Shaping a nanobody to an anti-sigma factor antagonist

A phenylalanine stands out from a helix on our target, an anti-sigma factor antagonist from a Thermoleophilaceae bacterium. Small alanines follow it along the helix, and nearby runs a strand that mixes greasy side chains with glutamates. The binder is a nanobody, a single antibody domain with three variable loops, CDR1 to CDR3.

The target, possibly one domain of a larger protein: MADGGMVGLEIEERDEVVIARLTGELDIAEATFTGEAIAAAVSTARLGLVVDCSKLEFIDSSGIAMLFSLARRLASRRQSMRVAADPEGPVARVLEIVEFERAAPVVAEPEAAITDIQSPPA

The starting nanobody: QVQLVESGGGLVQAGGSLRLSCAASESISSLLAMGWFRQAPGPEREFVATIFIGSGSPYYRNSVKGRFTISRDNAKNTVYLQMNNMKPEDTAVYYCAAGRKVSIFNPEGWSYWGQGTQVTVSS

The two are predicted to dock like this:
Amino acid sequence: MADGGMVGLEIEERDEVVIARLTGELDIAEATFTGEAIAAAVSTARLGLVVDCSKLEFIDSSGIAMLFSLARRLASRRQSMRVAADPEGPVARVLEIVEFERAAPVVAEPEAAITDIQSPPA
Amino acid sequence: QVQLVESGGGLVQAGGSLRLSCAASESISSLLAMGWFRQAPGPEREFVATIFIGSGSPYYRNSVKGRFTISRDNAKNTVYLQMNNMKPEDTAVYYCAAGRKVSIFNPEGWSYWGQGTQVTVSS
Repeated sequence: MADGGMVGLEIEERDEVVIARLTGELDIAEATFTGEAIAAAVSTARLGLVVDCSKLEFIDSSGIAMLFSLARRLASRRQSMRVAADPEGPVARVLEIVEFERAAPVVAEPEAAITDIQSPPA
Repeated sequence: QVQLVESGGGLVQAGGSLRLSCAASESISSLLAMGWFRQAPGPEREFVATIFIGSGSPYYRNSVKGRFTISRDNAKNTVYLQMNNMKPEDTAVYYCAAGRKVSIFNPEGWSYWGQGTQVTVSS
């Protein structure tokens, strides 16, 4: 984390999909730092990325900009991206307000997002 | 099950350089990441650098960016930390860590650990 330590970032790969799980608070102090770590984890050989925000407690405009930047990067590399967020949580509401689904799908369950990337519609 | 062995620690003058090595007992190609943490006197191990094994992409703590470089040699199952322009505040025991799932900044999120190597930077 940036020297302050406000956000948690766990990274895992399942069958060519990288899962980045965020916890805590994602704001201007840590947004760029977090985005670069996630980008470093996703090689061009991977099918895609799930950013799991379901336990993230807070996100501001800098965190949102970071998610849009990841979406643009993956799109330019023809890789899929999904964001998981608790539909009853504060992050899902922010994502709805900014219309993040224009950049990448937002889903309730991270496991469904992984499966969706691994098995795209025919 | 993966054993990690650090080497290369020692005493260096401020402004000097050291190179740490971390050799893994098995192929590192199955790991998501390897990295370095350090522990100065005090309770916490702090993140220093990570390298993602598949891409080779590095990631650094801000205070070491530009001074430290992490790299890997898959053929030797080894990760390196080149530490340049060292400062007294870099003095710590440096630990190598690895995992197939990692919490980048939290030591408890890494599965495999070395025994540590002492690095001392004298003024």

Numbering runs sequentially along each chain, with no antibody scheme. All structures here are computed, and every effect on binding is a model's judgment of the interface, never a measurement.

Initially, the nanobody's CDR2 lies against the target's helical residues Phe33, Glu36, Ala37, Ala40 and Ala41. CDR3 makes backbone hydrogen bonds to the target's strand at Leu9 and Ile11, and CDR1 touches Ile11 and Glu12. Every swap is in the nanobody, and each mutant is compared with the parent sequence, the best design up to that point.

1. Would Phe52Asn, Tyr59Phe, Lys101Val and Ile104Val together make predicted binding weaker or stronger? Much weaker, most likely. In the parent sequence, Phe52 covers the target's Ile11, Ala40 and Ala41, Tyr59 hydrogen-bonds to its Phe33 backbone, Lys101 pairs with its Glu10, and Ile104 rests on its Leu9 and Ile11. The mutant has no reliable modelled position, and no single swap can be blamed.

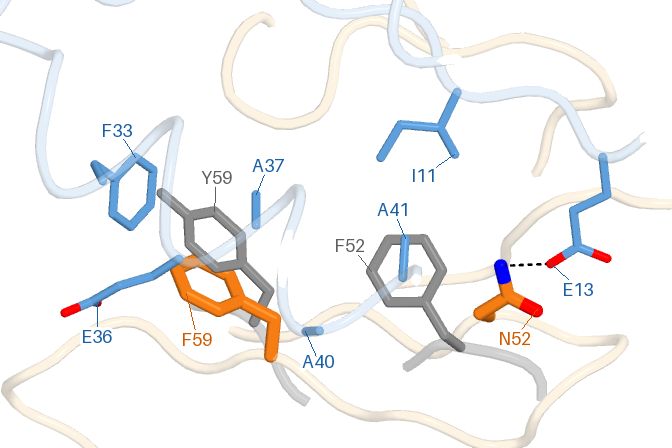
Tyr59Phe and Phe52Asn near the target's Ile11, Phe33 and Ala40, with old side chains gray, new ones orange and target residues blue. These views use one predicted model apiece and draw its polar contacts as dashes; a bond that most other predictions lack is treated as absent in the text.

2. Does Val102Thr in CDR3 improve, impair or maintain modelled binding? It likely impairs it badly. Threonine keeps valine's backbone hydrogen bond to the target's Ile11, but the nanobody's Ile104 loses both its bond to the target's Leu9 and its packing there. The side chains are similar in shape, so the added polarity may unsettle the loop.

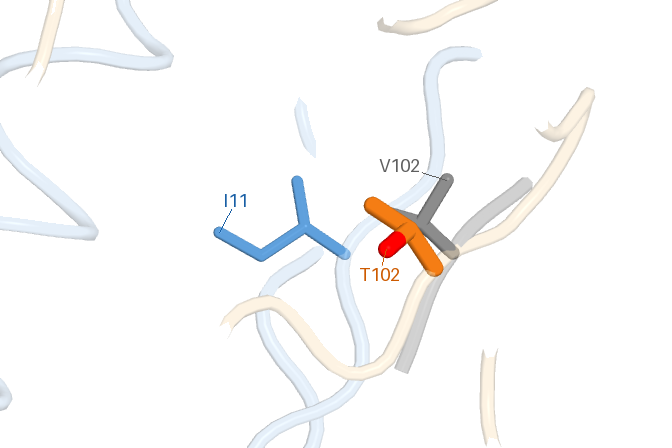
Val102Thr beside the target's Ile11.

3. Does Ser103Thr, next door, loosen the nanobody's hold? Yes, the predicted hold is reduced. Serine only grazes the target's Leu9 and Glu10, while threonine packs against Glu10. That added contact does not explain the drop, though a branched side chain could constrain the loop.

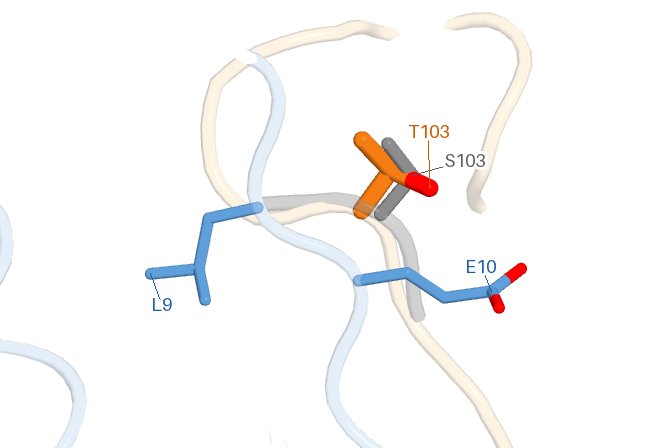
Ser103Thr with the target's Leu9 and Glu10.

4. Does Ser55Asn in CDR2 make for better binding? Yes, predicted binding goes up. Both small polar residues hydrogen-bond to the backbone of the target's Ala40 and lie against its Ser43, so the contacts leave the gain unexplained. This mutant becomes the parent sequence.

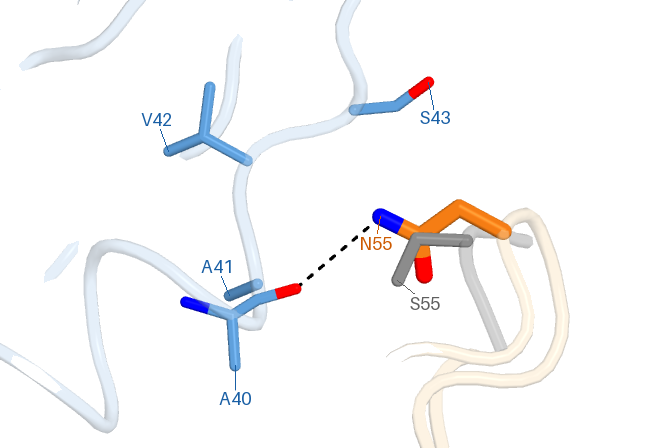
Ser55Asn with the target's Ala40, Ala41, Val42 and Ser43.

5. Is the Phe52Gln mutant predicted to bind more weakly or more strongly? Far more weakly, most likely. Phenylalanine spans the target's strand and helix, from Ile11 to Ala40 and Ala41, whereas the glutamine mutant cannot be placed with confidence. A flexible, polar amide is probably a poor cover for this greasy patch.

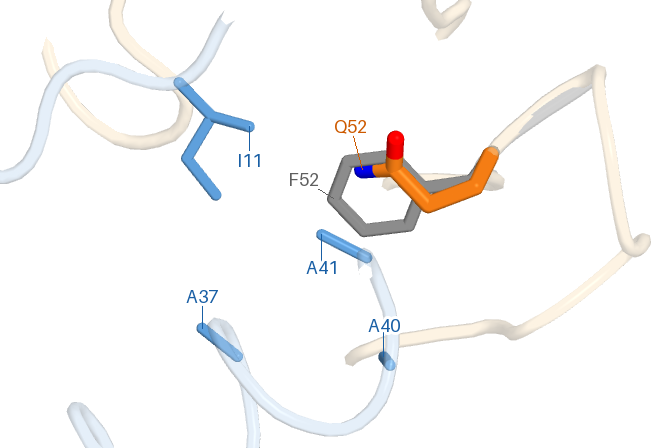
Phe52Gln, laid onto the earlier design's pose, with the target's Ile11, Ala37, Ala40 and Ala41.

6. Does Tyr59Glu in CDR2 help, hurt or change nothing? It likely hurts. Glutamate still touches the target's Phe33, Glu36 and Ala37, and the nanobody's framework residue Phe47 now reaches Phe33 too. But tyrosine's hydrogen bond to the Phe33 backbone is gone, and a negative charge sits close to Glu36. Repulsion is a plausible cause.

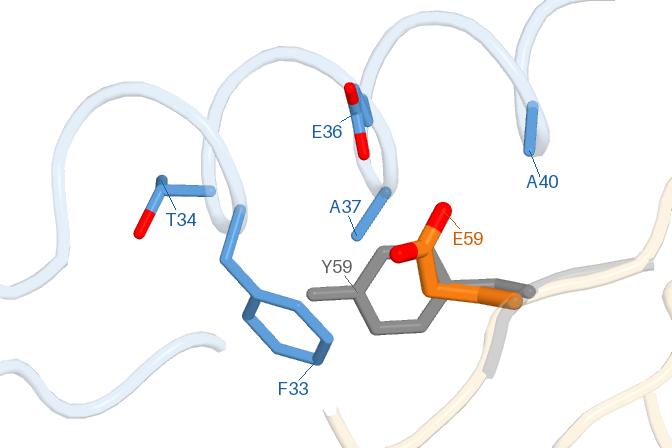
Tyr59Glu among the target's Phe33, Glu36 and Ala37.

7. Does Lys101Asn in CDR3 reduce the grip on the target? Yes, the modelled grip weakens. Lysine forms salt bridges with the target's Glu10 and Glu12, despite lying near its positive Arg21. Asparagine only rests against Glu12, and the nanobody's Phe105 slips off the target's Leu9. This acidic stretch seems to prefer the long, positive side chain.

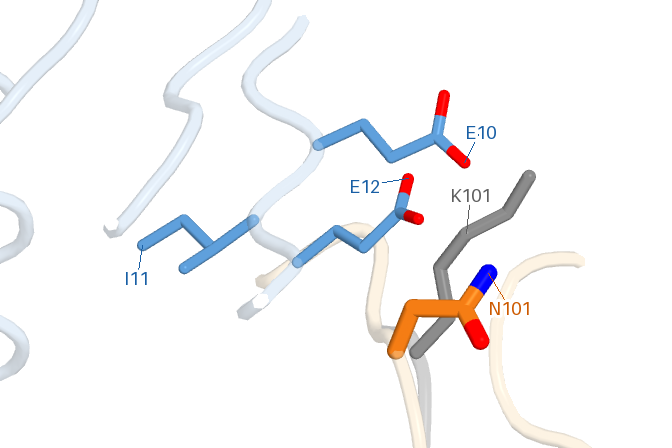
Lys101Asn with the target's Glu10, Ile11 and Glu12.

8. Do Leu32Trp, Phe52Met, Pro58Ile and Ile104Leu add up to a better binder? No, the mutant is predicted to bind far worse. Before the swaps, Leu32, Phe52 and Ile104 all meet the target's Ile11, while Pro58 just brushes its Ala40. Afterwards no dependable arrangement emerges. Every replacement is hydrophobic, which suggests that shape matters too, though the culprit is unknown.

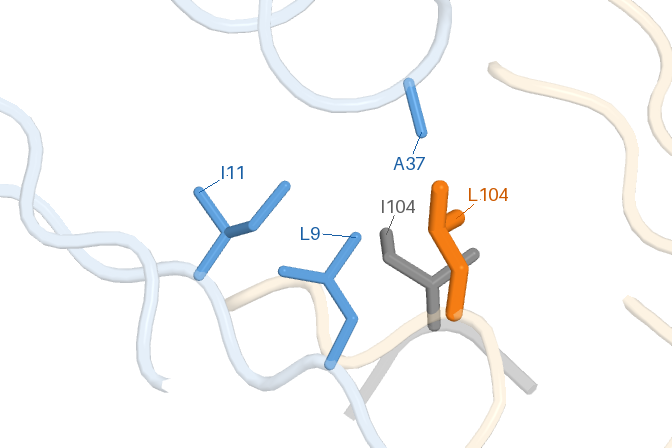
Ile104Leu with the target's Leu9, Ile11 and Ala37.

9. Would Phe105Met in CDR3 leave computed binding weaker or stronger? Weaker, most likely. The phenylalanine ring lies against the target's Leu9 and Phe33, while methionine finds no lasting contact. A flat, rigid ring may settle against Phe33 more readily than a flexible chain does.

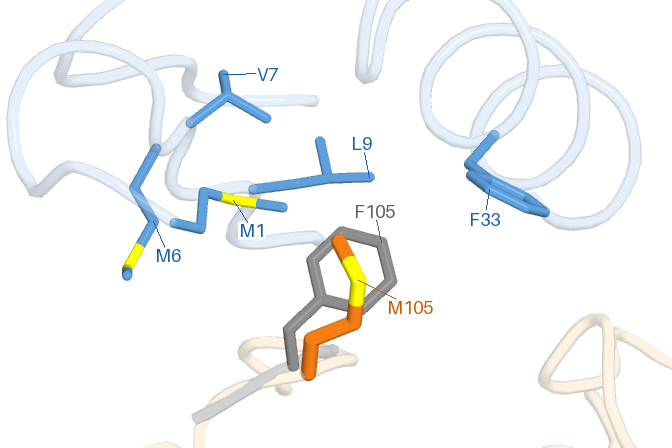
Phe105Met with target residues including Leu9 and Phe33.

10. Is Val102Leu a gain, a loss or a draw? Likely a large loss. The backbone bond to the target's Ile11 survives, but the nanobody's Leu32 leaves the target's Glu12, Asn55 leaves its Ser43, and Lys65 loses a salt bridge to its Glu36. Since threonine also fares badly, this position appears to need both valine's compact shape and its nonpolar character.

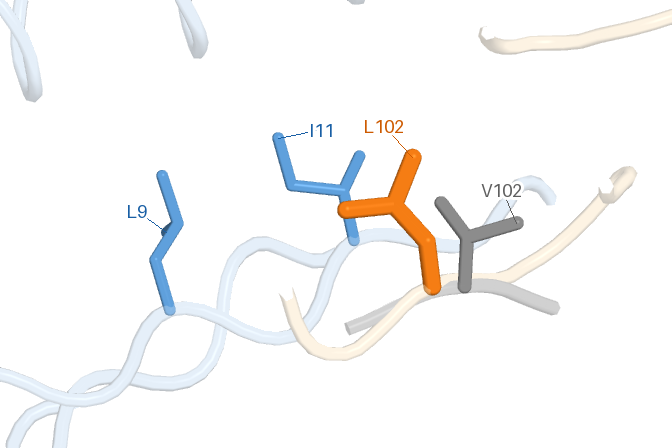
Val102Leu with the target's Leu9 and Ile11.

11. Do Phe52Trp, Ser57Gln, Val102Leu and Ile104Leu together loosen the hold? Yes, the computed hold is greatly reduced. Tryptophan adds the target's Ala37 to phenylalanine's contacts, Gln57 stays on its Ala40, and the CDR3 backbone bonds remain. However, Leu104 lacks isoleucine's packing on the target's Leu9 and Ile11, and the nanobody's Leu32 leaves Glu12. Val102Leu is costly alone, so tryptophan cannot be judged from this mutant.

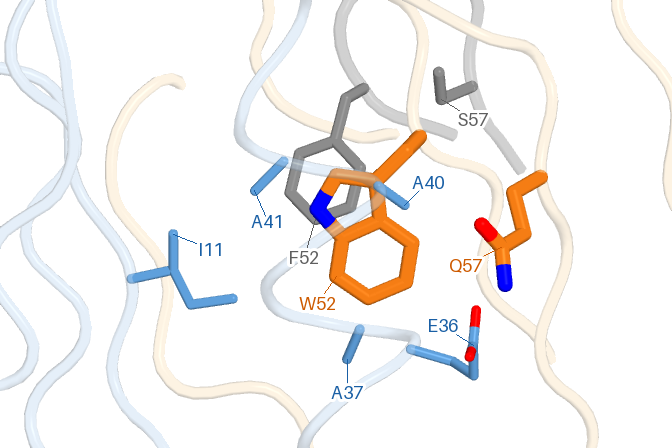
Phe52Trp and Ser57Gln with the target's Ile11, Ala37, Ala40 and Ala41.

12. Is Tyr59Ile predicted to make the nanobody bind better? Yes, binding is expected to rise. Isoleucine packs on the target's Phe33 and Ala37, giving up tyrosine's hydrogen bond and its contact with Glu36. The nanobody's Phe47 joins in on Phe33, and its Phe105 reaches the target's Asp3. Glutamate also loses that bond and brings in Phe47, so the difference is probably a nonpolar side chain on a nonpolar surface. The parent sequence now carries Asn55 and Ile59.

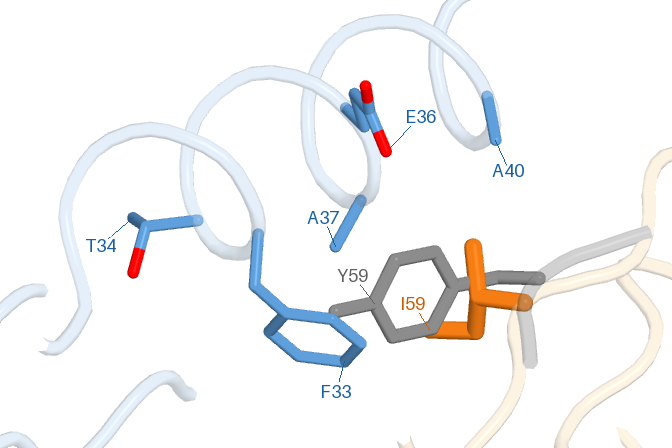
Tyr59Ile among the target's Phe33, Glu36 and Ala37.

13. With Leu32Val, Asn55Ser, Ser57Val and Phe105His together, is the nanobody expected to bind more weakly or more strongly? More strongly, most likely. Val32 keeps the target's Ile11 and Glu12, Ser55 keeps its Ala40 bond, Val57 rests on Ala40, and His105 keeps Gly4 and Phe33 while leaving Asp3. The nanobody's Lys101 loses its salt bridge to Glu12 but escapes the target's Arg21, and Ile104 comes off Ile11. Neither the contacts nor any single swap can account for the gain. All four swaps enter the parent sequence, returning position 55 to serine.

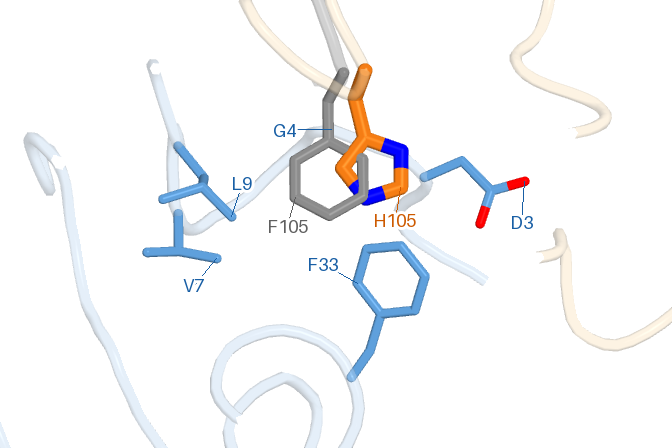
Phe105His with target residues including Asp3, Gly4 and Phe33.

14. Do Phe52Val, Gly54Leu, Ser55Glu and Ile104Thr improve, impair or maintain predicted binding? They likely impair it severely. The nanobody shifts, and Val52 meets the target's Phe33 and Ala37 in place of Ile11, Ala40 and Ala41. Leu54 finds no stable partner, and Glu55 trades the Ala40 bond for a spot near the target's like-charged Glu36. Thr104 adds a hydrogen bond to the target's Leu9 but stops packing on it, while the nanobody's Val32 and Phe47 lose their contacts. Several swaps could share the blame.

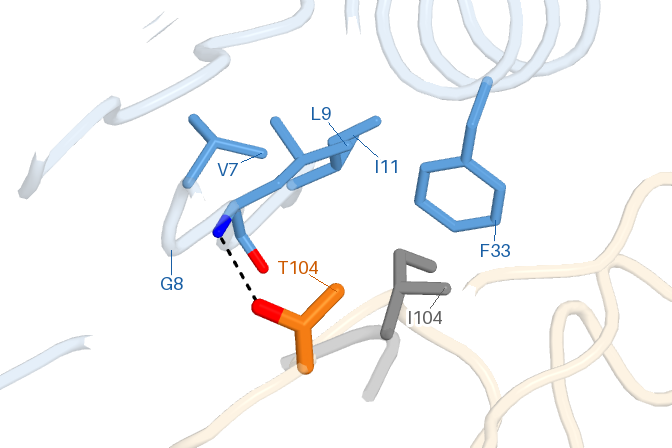
Ile104Thr with target residues including Leu9, Ile11 and Phe33.

15. Do Val32Leu, Ile59Tyr, His105Phe and Pro107Gly weaken the grip? Yes, the predicted grip falls sharply. Leu32 keeps valine's partners, Tyr59 hydrogen-bonds to the backbone of the target's Glu36 and Ala37, and Phe105 spreads onto its Val7, Gly8 and Leu9. Against this, the nanobody's Ser55 leaves Ser43 and its Lys65 loses the Glu36 salt bridge. Position 107 has no settled contact either way, though glycine could slacken CDR3. The cause is unresolved, but extra contacts are no guarantee of a better prediction.

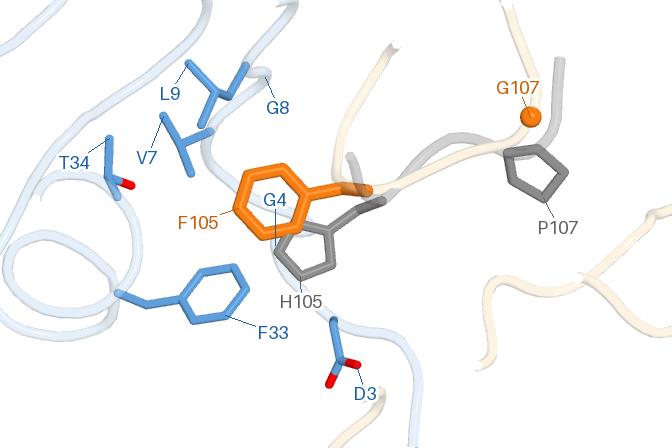
His105Phe and Pro107Gly with target residues including Val7, Gly8, Leu9 and Phe33.

16. Does Val32Lys in CDR1 give better binding? No, it is modelled as much worse. Lysine keeps the target's Ile11, leaves Glu12, forms a salt bridge with Glu13 and hydrogen-bonds to the Ala41 backbone. The nanobody's Lys101 also ends up near the target's Arg21 again. Tucking a charge beside Ile11 and Ala41 may cost more in lost water than the new bonds repay.

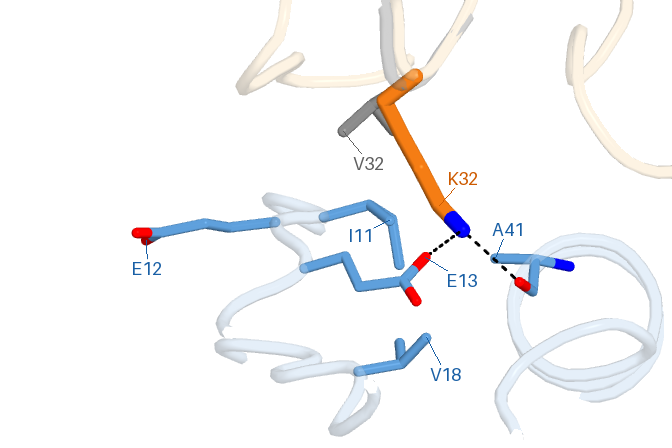
Val32Lys with the target's Ile11, Glu12, Glu13 and Ala41.

17. With Val57Leu in CDR2, is the nanobody predicted to bind more weakly or more strongly? Probably neither, as mutant and parent come out roughly equal. Both side chains rest on the target's Ala40, and the extra carbon finds no new partner. The parent sequence keeps valine.

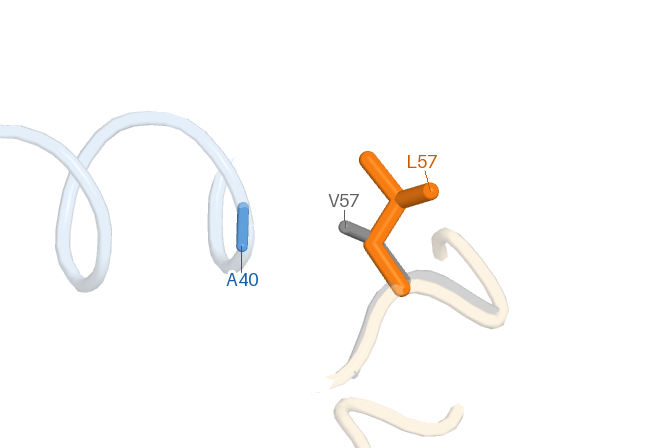
Val57Leu beside the target's Ala40.

The best design is mutant 13, which differs from the start by Leu32Val, Ser57Val, Tyr59Ile and Phe105His. Its interface is modelled with confidence, and its predicted binding is far better than the starting nanobody's.

Its sequence: QVQLVESGGGLVQAGGSLRLSCAASESISSLVAMGWFRQAPGPEREFVATIFIGSGVPIYRNSVKGRFTISRDNAKNTVYLQMNNMKPEDTAVYYCAAGRKVSIHNPEGWSYWGQGTQVTVSS

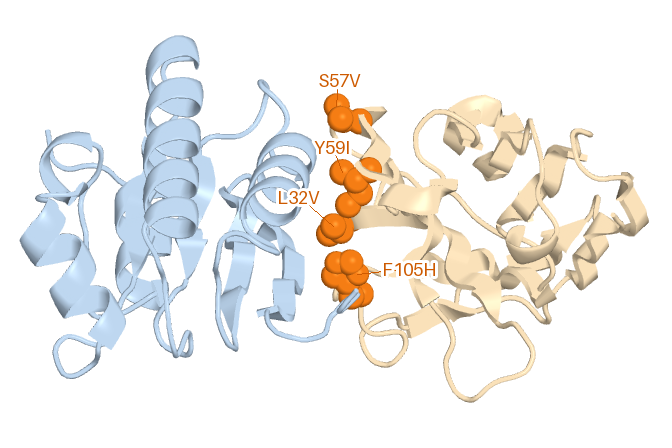
The final complex, with the target pale blue, the nanobody pale orange and side chains that differ from the start as orange spheres.

So what does this target want? The predictions favor close-fitting nonpolar cover for its strand and helix. On the nanobody, that means phenylalanine at 52 over the target's Ile11, Ala40 and Ala41, and isoleucine at 59 against its Phe33 and Ala37. The nanobody's Phe47, Ile104 and a ring at 105 complete the packing around Phe33. Position 32 suits a modest hydrophobe such as valine, 55 a small polar residue that can bond to the target's Ala40 backbone, and 57 either valine or leucine.

Along the strand, the predictions favor keeping the backbone bonds from the nanobody's Val102 and Ile104 to the target's Ile11 and Leu9, with serine between them and Lys101 beside the target's glutamates. Val102 is sensitive to small changes, while Ile104 is never varied alone. The framework's Arg61 and Lys65 add salt bridges to the target's Asp3 and Glu36.

The predictions disfavor glutamine at 52, threonine or leucine at 102, methionine at 105, lysine at 32 and a negative charge near the target's Glu36, even where a swap brings a new contact.